# Shaping a nanobody against citrate lyase acyl carrier protein

The target is the acyl carrier protein of citrate lyase from Enterobacterales, and the binder is a 123-residue nanobody.

Target sequence: MTIKKGHAGTLESNDIMIFVEEKSSGFGIQIELSSIVEAQFGNAIRRTLAEEAVKAGFPDIYIKAVDKGALDCTIRARMETAIERAVSAALEER

Starting nanobody: QVQLQESGGGLVQAGSSLRLACAATGSKDSIDFMGWYRQAPGKQRGMVAIISDDRGESYADSVKGRFTISRDNAKNTVYLQMNSLKPEDTATYYCHAFIEIDGKTTYYYFAYWGQGTQVTVSS

A model of the two together, with the target as the first chain:
């Protein structure tokens, strides 16, 4: 059994570092976010992360993100990449 | 507790249309995402379409232009209009809903699934 894990992004200004790990059926989507704009945009960022997981077909996934002020489009791109890397890494390890 | 009831599946010939419906009962005030996934025997489960109340619709590339998702918030029901069906669309179609659990430092979206409805498209 191979656990799919991936990451993308950086801790630089205007970026977001995202780590993802696929979980077993029934886990749902769990999000841990640390953001410099948490009070203002924390809910929007979490919703964007969840939406990308659902669109990618990962209804059971752990997401950890450290946001340094990323735009919504950056958040989406990094999340897509983190998921792609999780899938690619699992295939390469087989 | 949310319960999802799918309907509208069946056996049709290629080029035909079907309309799937999924009614959510026992739901709270809001369901954040609803949508459809499908799985054929021996294949991975894949997203078909999702819809949210504030972010519009999203579709898998293989169904764009042929399938349309819509939502009736008053009935907590999501629909999938499937046009120009192909044998490759043959699968069990599952309704899916995500509901956000209230905010702390860790947020959860609980996933609810329907039992599935079979769509079979013969050539």
């Amino acid at each position: 059994m191979t656990i799919k894990k991936g990451h993308a992004g950086t801790l630089e200004s205007n970026d977001i570092m995202i780590f993802v790990e696929e979980k077993s059926s029934g886990f749902g989507i769990q999000i841990e976010l640390s953001s410099i704009v948490e009070a203002q945009f924390g809910n929007a960022i979490r919703r964007t992360l969840a939406e990308e997981a659902v669109k990618a077909g990962f209804p059971d996934i752990y997401i950890k993100a450290v946001d340094k002020g990323a735009l919504d489009c950056t958040i989406r791109a990094r999340m897509e990449t983190a998921i792609e890397r999780a899938v690619s890494a699992a295939l390469e390890e087989r | 507790q949310v319960q999802l009831q799918e309907s509208g599946g069946g056996l049709v010939q290629a080029g035909s249309s079907l309309r799937l419906a999924c009614a959510a009962t026992g739901s709270k005030d809001s369901i954040d995402f609803m949508g459809w996934y499908r799985q054929a025997p021996g294949k991975q489960r894949g997203m078909v379409a999702i819809i949210s109340d504030d972010r519009g619709e999203s579709y898998a590339d293989s169904v764009k232009g042929r399938f349309t998702i819509s939502r009736d918030n008053a009935k907590n029901t999501v629909y999938l209009q499937m046009n120009s069906l192909k044998p490759e669309d043959t699968a069990t179609y599952y309704c899916h809903a995500f509901i956000e659990i209230d905010g702390k430092t860790t947020y959860y979206y609980f996933a609810y699934w329907g039992q599935g409805t079979q769509v079979t498209v013969s050539s």

The target site spans a loop and strand (S25–I31), helical residues R46, R47, A50, E51, V54, K55 and R76, and the G57–D60 loop. Numbering is sequential along each chain, not an antibody scheme.

All structures and binding effects here are computed and would need testing in the laboratory. Each round mutates the baseline, the best nanobody so far, beginning with a design that cannot be placed reliably on the target.

## Round 1

Should F33H+H96F+Y107I+Y109D, which replaces CDR1 and CDR3 residues with no established contacts, bind worse than the baseline?

Yes, it is predicted to be worse. Its placement is also uncertain, so contacts cannot say why.

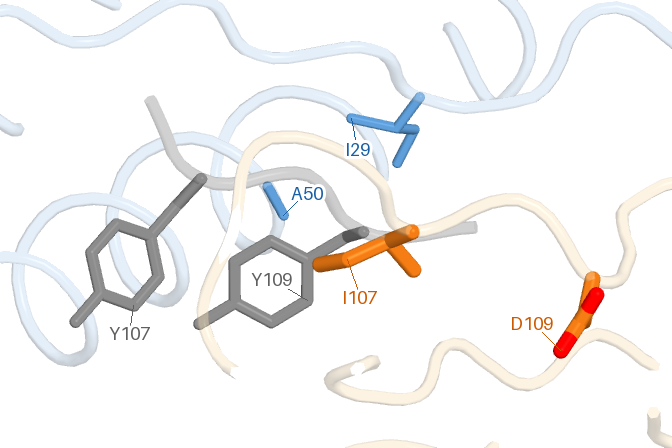
Y109D and Y107I near target I29 and A50, with the old binder laid onto the new pose, old side chains gray, new ones orange and target residues blue. Here and below, any dashes link polar atoms that lie close in one sampled model; some don't hold up in repeat predictions, and the text doesn't count them.

## Round 2

Would D54W+R55D, at CDR2 positions with no known partners, make a stronger or weaker candidate?

Weaker, the prediction suggests. No dependable interface emerges to explain it.

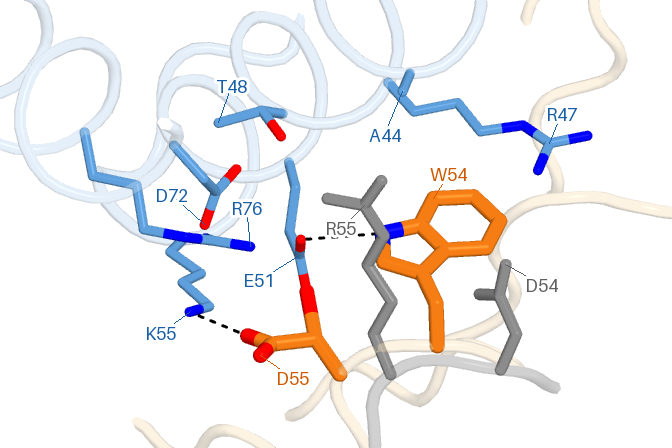
R55D and D54W near target R47, E51 and K55.

## Round 3

With D32E+F98T+Y107F+Y109F, again at positions without established contacts, would binding stay the same?

Yes, roughly, in the prediction, so the baseline stays. Contacts do appear: E32 forms a salt bridge with target R47, while F107 and F109 make backbone hydrogen bonds with target I31 and I29. T98 only grazes target V54.

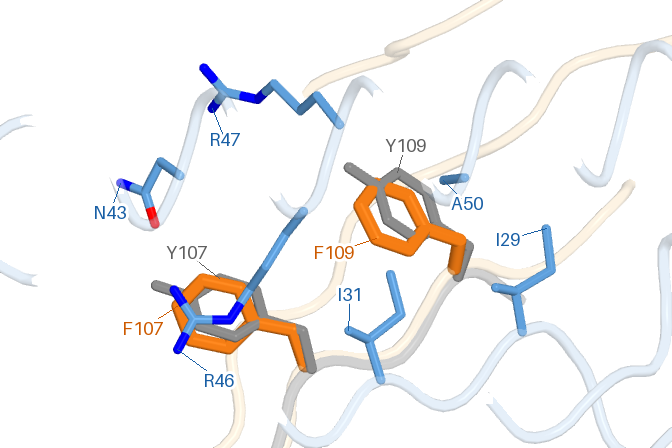
Y109F and Y107F near target I29, I31, R46 and A50.

## Round 4

Should F33I+T106N+Y107R+Y108I, replacing residues with no settled partners, weaken binding?

Yes, it is expected to. Three aromatic rings are gone, but without a reliable pose the cause is unclear.

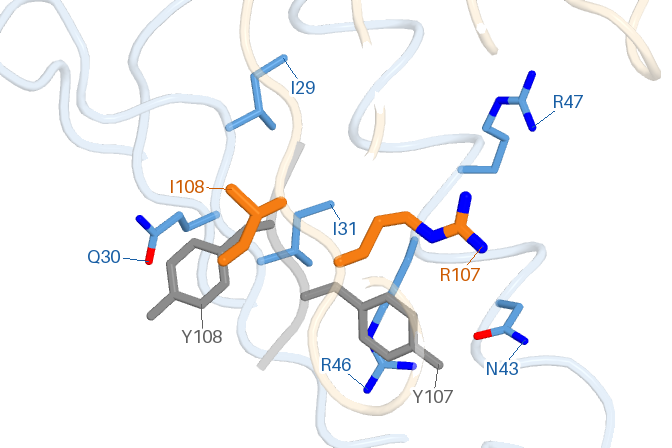
Y107R and Y108I near target Q30, I31 and R46.

## Round 5

Would T106S, at a CDR3 threonine with no defined contact, be stronger or weaker?

Neither; it is computed to be about equivalent. Removing a methyl group leaves the pose unresolved and the baseline in place.

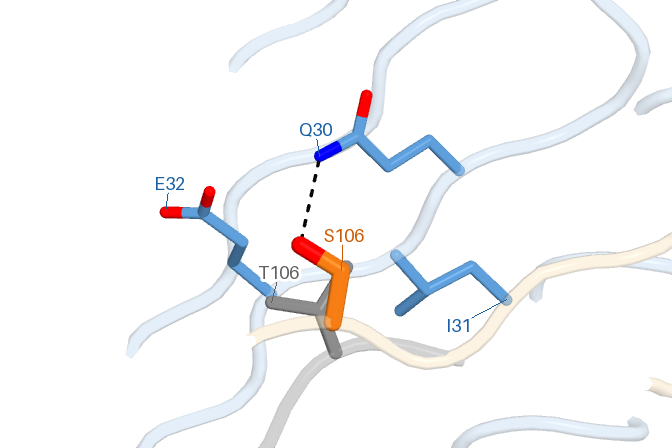
T106S near target Q30, I31 and E32.

## Round 6

Would binding stay the same with G56K+F98L, at CDR2 and CDR3 positions lacking established contacts?

No, predicted binding rises greatly, and this becomes the baseline. K56 forms a salt bridge with target E51, despite lying near the positive R76, and L98 rests against target I29. Charge pairing and nonpolar fit may both help; neither mutation is tested alone.

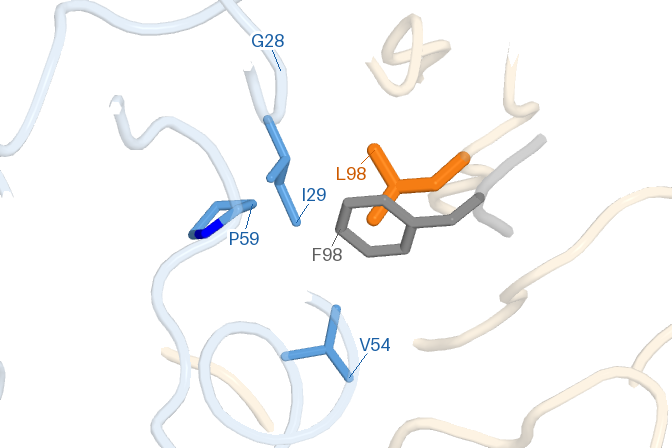
F98L near target I29, V54 and P59.

## Round 7

A111 in CDR3 just brushes target G26, G28 and D60. Should A111P bind worse?

No, it is predicted to bind better and is carried forward. P111 nestles against target G26, F27 and G28. Its ring probably fits this glycine-rich loop more closely and may also stiffen CDR3.

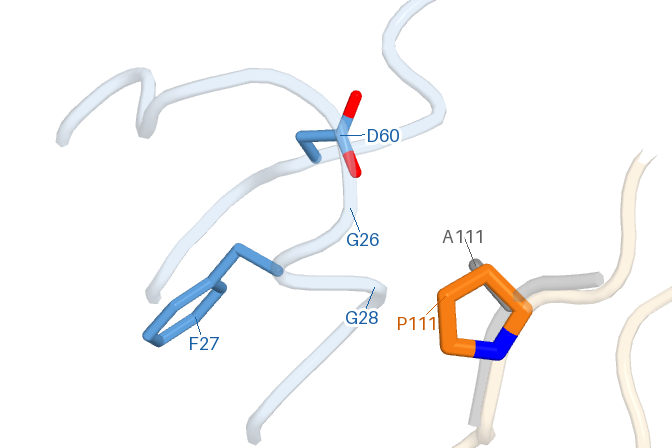
A111P near target G26, F27, G28 and D60.

## Round 8

S52 grazes target R47, Y107 and Y109 pair with the target strand while touching R46 and A50 respectively, and P111 meets the glycine-rich loop. Would S52E+Y107V+Y109F+P111L be stronger or weaker?

Much weaker, by prediction, with no reliable pose. Losing the proline's fit may contribute, but the mutations cannot be separated.

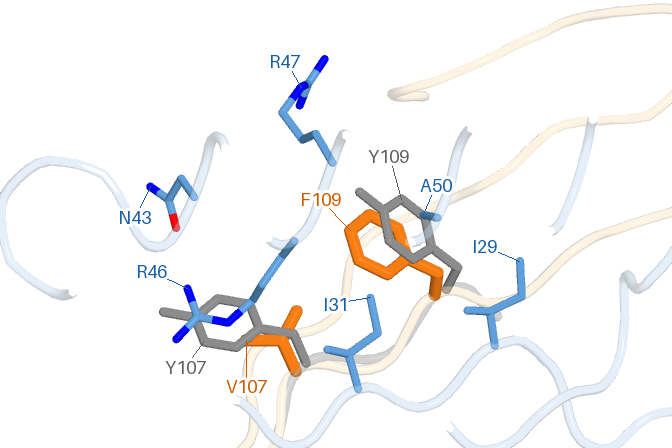
Y109F and Y107V near target I29, I31, R46 and A50.

## Round 9

F33 lies against target R47, A50, E51 and V54, and Y109 against I29 and A50. Would F33Y+Y109L leave binding unchanged?

No, predicted binding drops sharply. Y33 retains only V54, and binder D32 loses its salt bridge to R47. L109 keeps its backbone bond and packing with I29 but loses A50. Either mutation could be responsible.

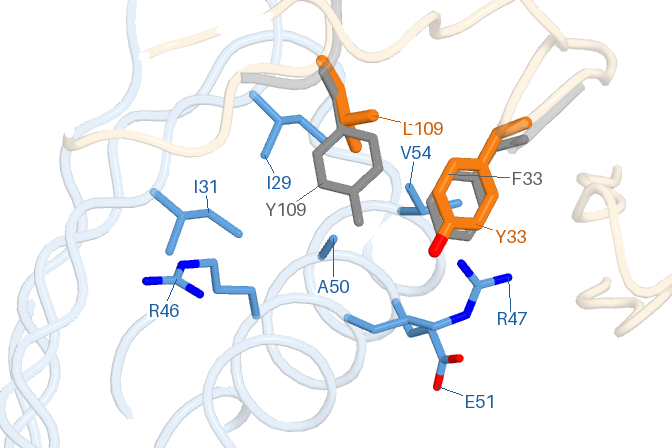
Y109L and F33Y near target I29, R47, A50 and V54.

## Round 10

F33 covers the target helix, while Y108 touches target F27, I29 and Q30 and hydrogen-bonds to the F27 backbone. Should F33Y+Y108V bind worse?

Yes, far worse in the model. Y33 loses R47 and A50, V108 keeps only Q30, and binder L98 leaves I29. F33Y features in both steep declines, suggesting its hydroxyl fits poorly, though it is never isolated.

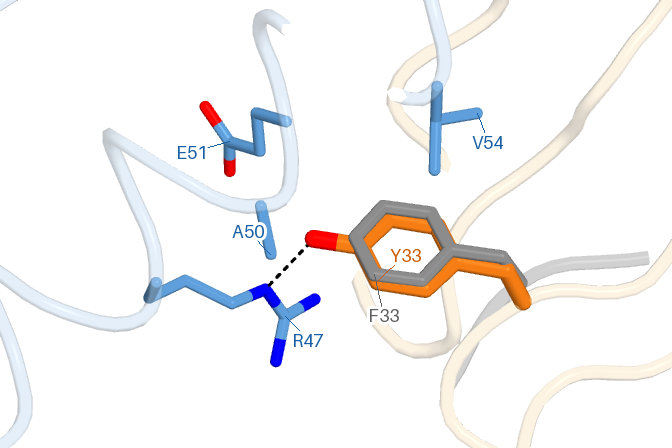
F33Y near target R47, A50, E51 and V54.

## Round 11

S52 brushes target R47, D53 and K56 form salt bridges with R47 and E51 respectively, and P111 meets the loop. Would S52K+D53N+K56R+P111F be stronger or weaker?

It is predicted to be much weaker, and its placement becomes uncertain. Removing an acid and adding a lysine near R47 plausibly spoils the charge match, and phenylalanine may crowd the loop.

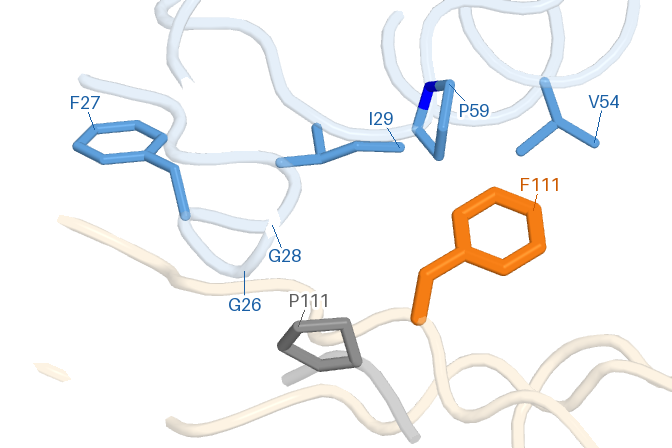
P111F near target G26, F27 and G28.

## Round 12

F33 covers the helix, K56 pairs with target E51, S58 touches K55, and Y107 touches R46. Would binding hold steady with F33W+K56N+S58D+Y107D?

No, it is expected to fall. W33 preserves the helix contacts and D58 still meets K55. However, N56 gives up the salt bridge, and D107 keeps its backbone bond to I31 but loses R46. Those losses may explain the decline.

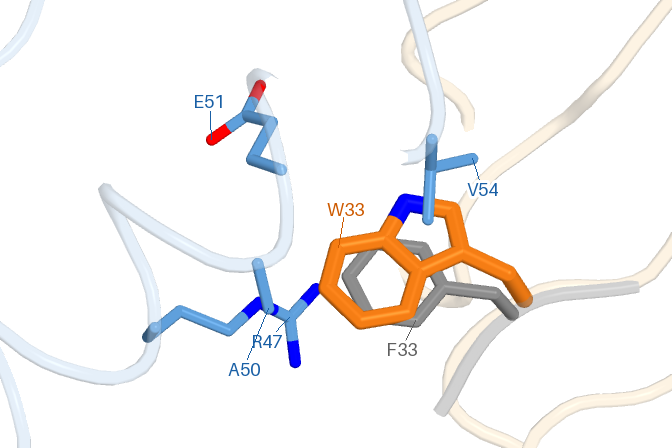
F33W near target R47, A50, E51 and V54.

## Round 13

S52 in CDR2 makes only light contact with target R47. Should S52D bind worse?

Yes, the prediction is worse. D52 gains a salt bridge to R47 but sits near the negative E51, while binder D54 loses both its R47 bridge and its proximity to E51. The extra acid seems to displace an existing pairing rather than add one.

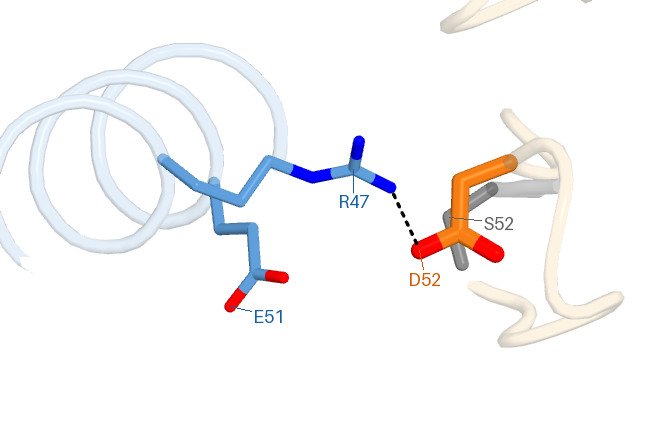
S52D near target R47 and E51.

## Round 14

F33 sits on the helix and K56 pairs with target E51. Would F33K+K56D be stronger or weaker?

Far weaker, as computed, with no trustworthy pose. Lysine probably suits the nonpolar A50 and V54 poorly, and aspartate could repel E51.

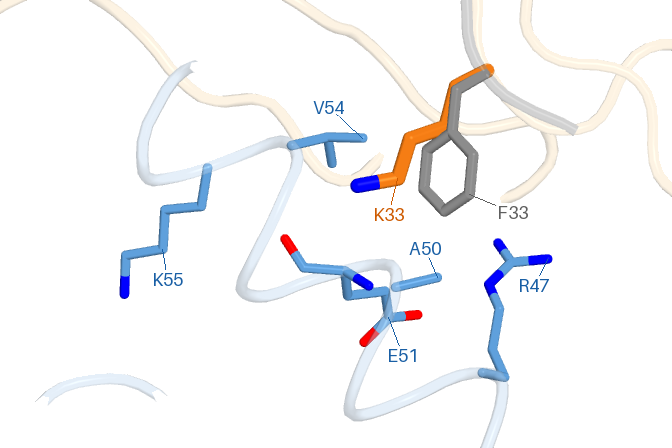
F33K near target R47, A50, E51 and V54, with the variant laid onto the earlier design's pose.

## Round 15

S58 touches target K55, T105 has no steady partner, T106 meets Q30, and Y109 meets I29 and A50. Would S58H+T105G+T106I+Y109L leave binding the same?

No, predicted binding improves, making this the baseline. H58 only skims K55, G105 has no lasting contact, I106 keeps Q30, and L109 retains its backbone bond and packing with I29. These contacts do not explain the gain. Leucine is tolerated at 109 here, which casts further suspicion on F33Y in round 9.

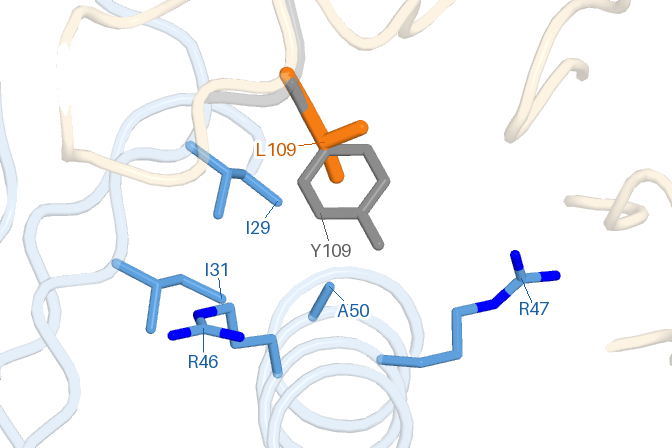
Y109L near target I29, I31 and A50.

## Round 16

D32 now grazes target R47, F33 covers the helix, L98 touches I29, and Y108 meets Q30 and the F27 backbone. Should D32G+F33D+L98W+Y108G bind worse?

Yes, much worse by prediction, and the pose becomes unreliable. Stripping two interface rings while enlarging residue 98 probably disrupts the fit.

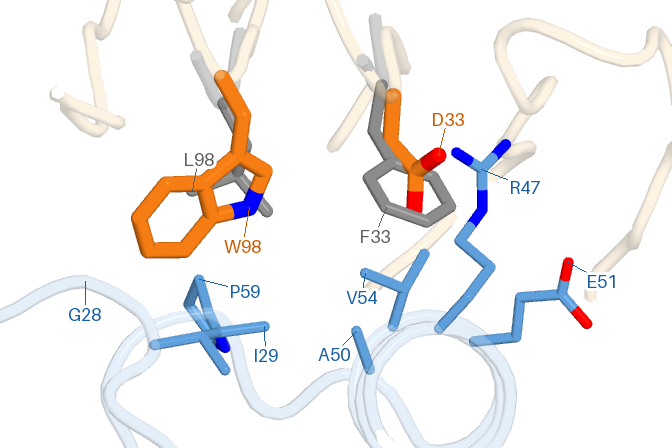
F33D and L98W near target I29, A50 and V54, with the variant laid onto the earlier design's pose.

## Round 17

D32 brushes target R47, D54 forms a salt bridge with it, Y107 lies against I31 and R46, and P111 meets the loop. Would D32L+D54E+Y107S+P111S be stronger or weaker?

Much weaker, the model suggests. S107 and S111 gain hydrogen bonds to R46 and D60 respectively, and binder H96 reaches P59. But both serines forfeit packing, L32 and E54 only graze R47, binder F33 loses R47 and A50, and I106 leaves Q30. The new bonds apparently cannot offset these losses.

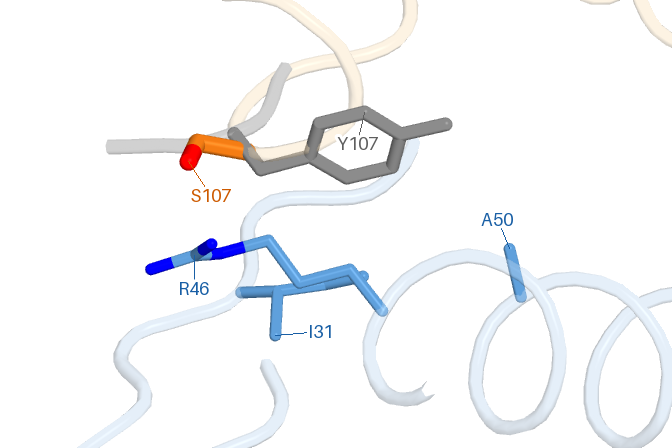
Y107S near target I31, R46 and A50.

## The resulting nanobody

The best design comes from round 15 and carries G56K+S58H+F98L+T105G+T106I+Y109L+A111P. It has a confidently modelled interface and is predicted to bind far better than the start.

Final sequence: QVQLQESGGGLVQAGSSLRLACAATGSKDSIDFMGWYRQAPGKQRGMVAIISDDRKEHYADSVKGRFTISRDNAKNTVYLQMNSLKPEDTATYYCHALIEIDGKGIYYLFPYWGQGTQVTVSS

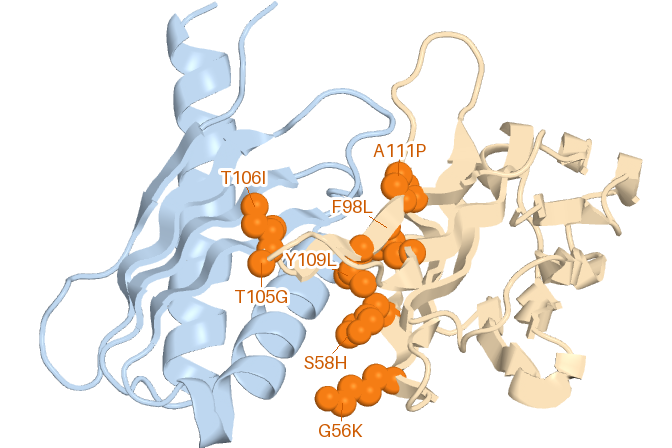
The final complex, with the target pale blue, the binder pale orange and side chains that differ from the start as orange spheres.

## What does this target want from a binder?

The predictions favor a CDR3 that runs along the target strand, with the backbones of binder Y107 and L109 bonded to target I31 and I29. Tyrosine at 107 adds packing against R46, and at 108 it bonds to the F27 backbone. Leucines at 98 and 109 cover I29, I106 meets Q30, and proline at 111, the one individually isolated gain, fits the G26–G28 loop.

On the target helix, they favor phenylalanine at binder position 33 over A50 and V54, aspartates at 53 and 54 facing R47, and lysine at 56 facing E51. Binder I50 also touches V54, while framework Y37 and W113 rest against target P59.

They disfavor an extra acid at 52. Mostly on evidence from combined mutations, they also argue against tyrosine or charged residues at 33, neutralizing or reversing the charge at 56, replacing P111, and trading the packing of Y107 or Y108 for smaller side chains.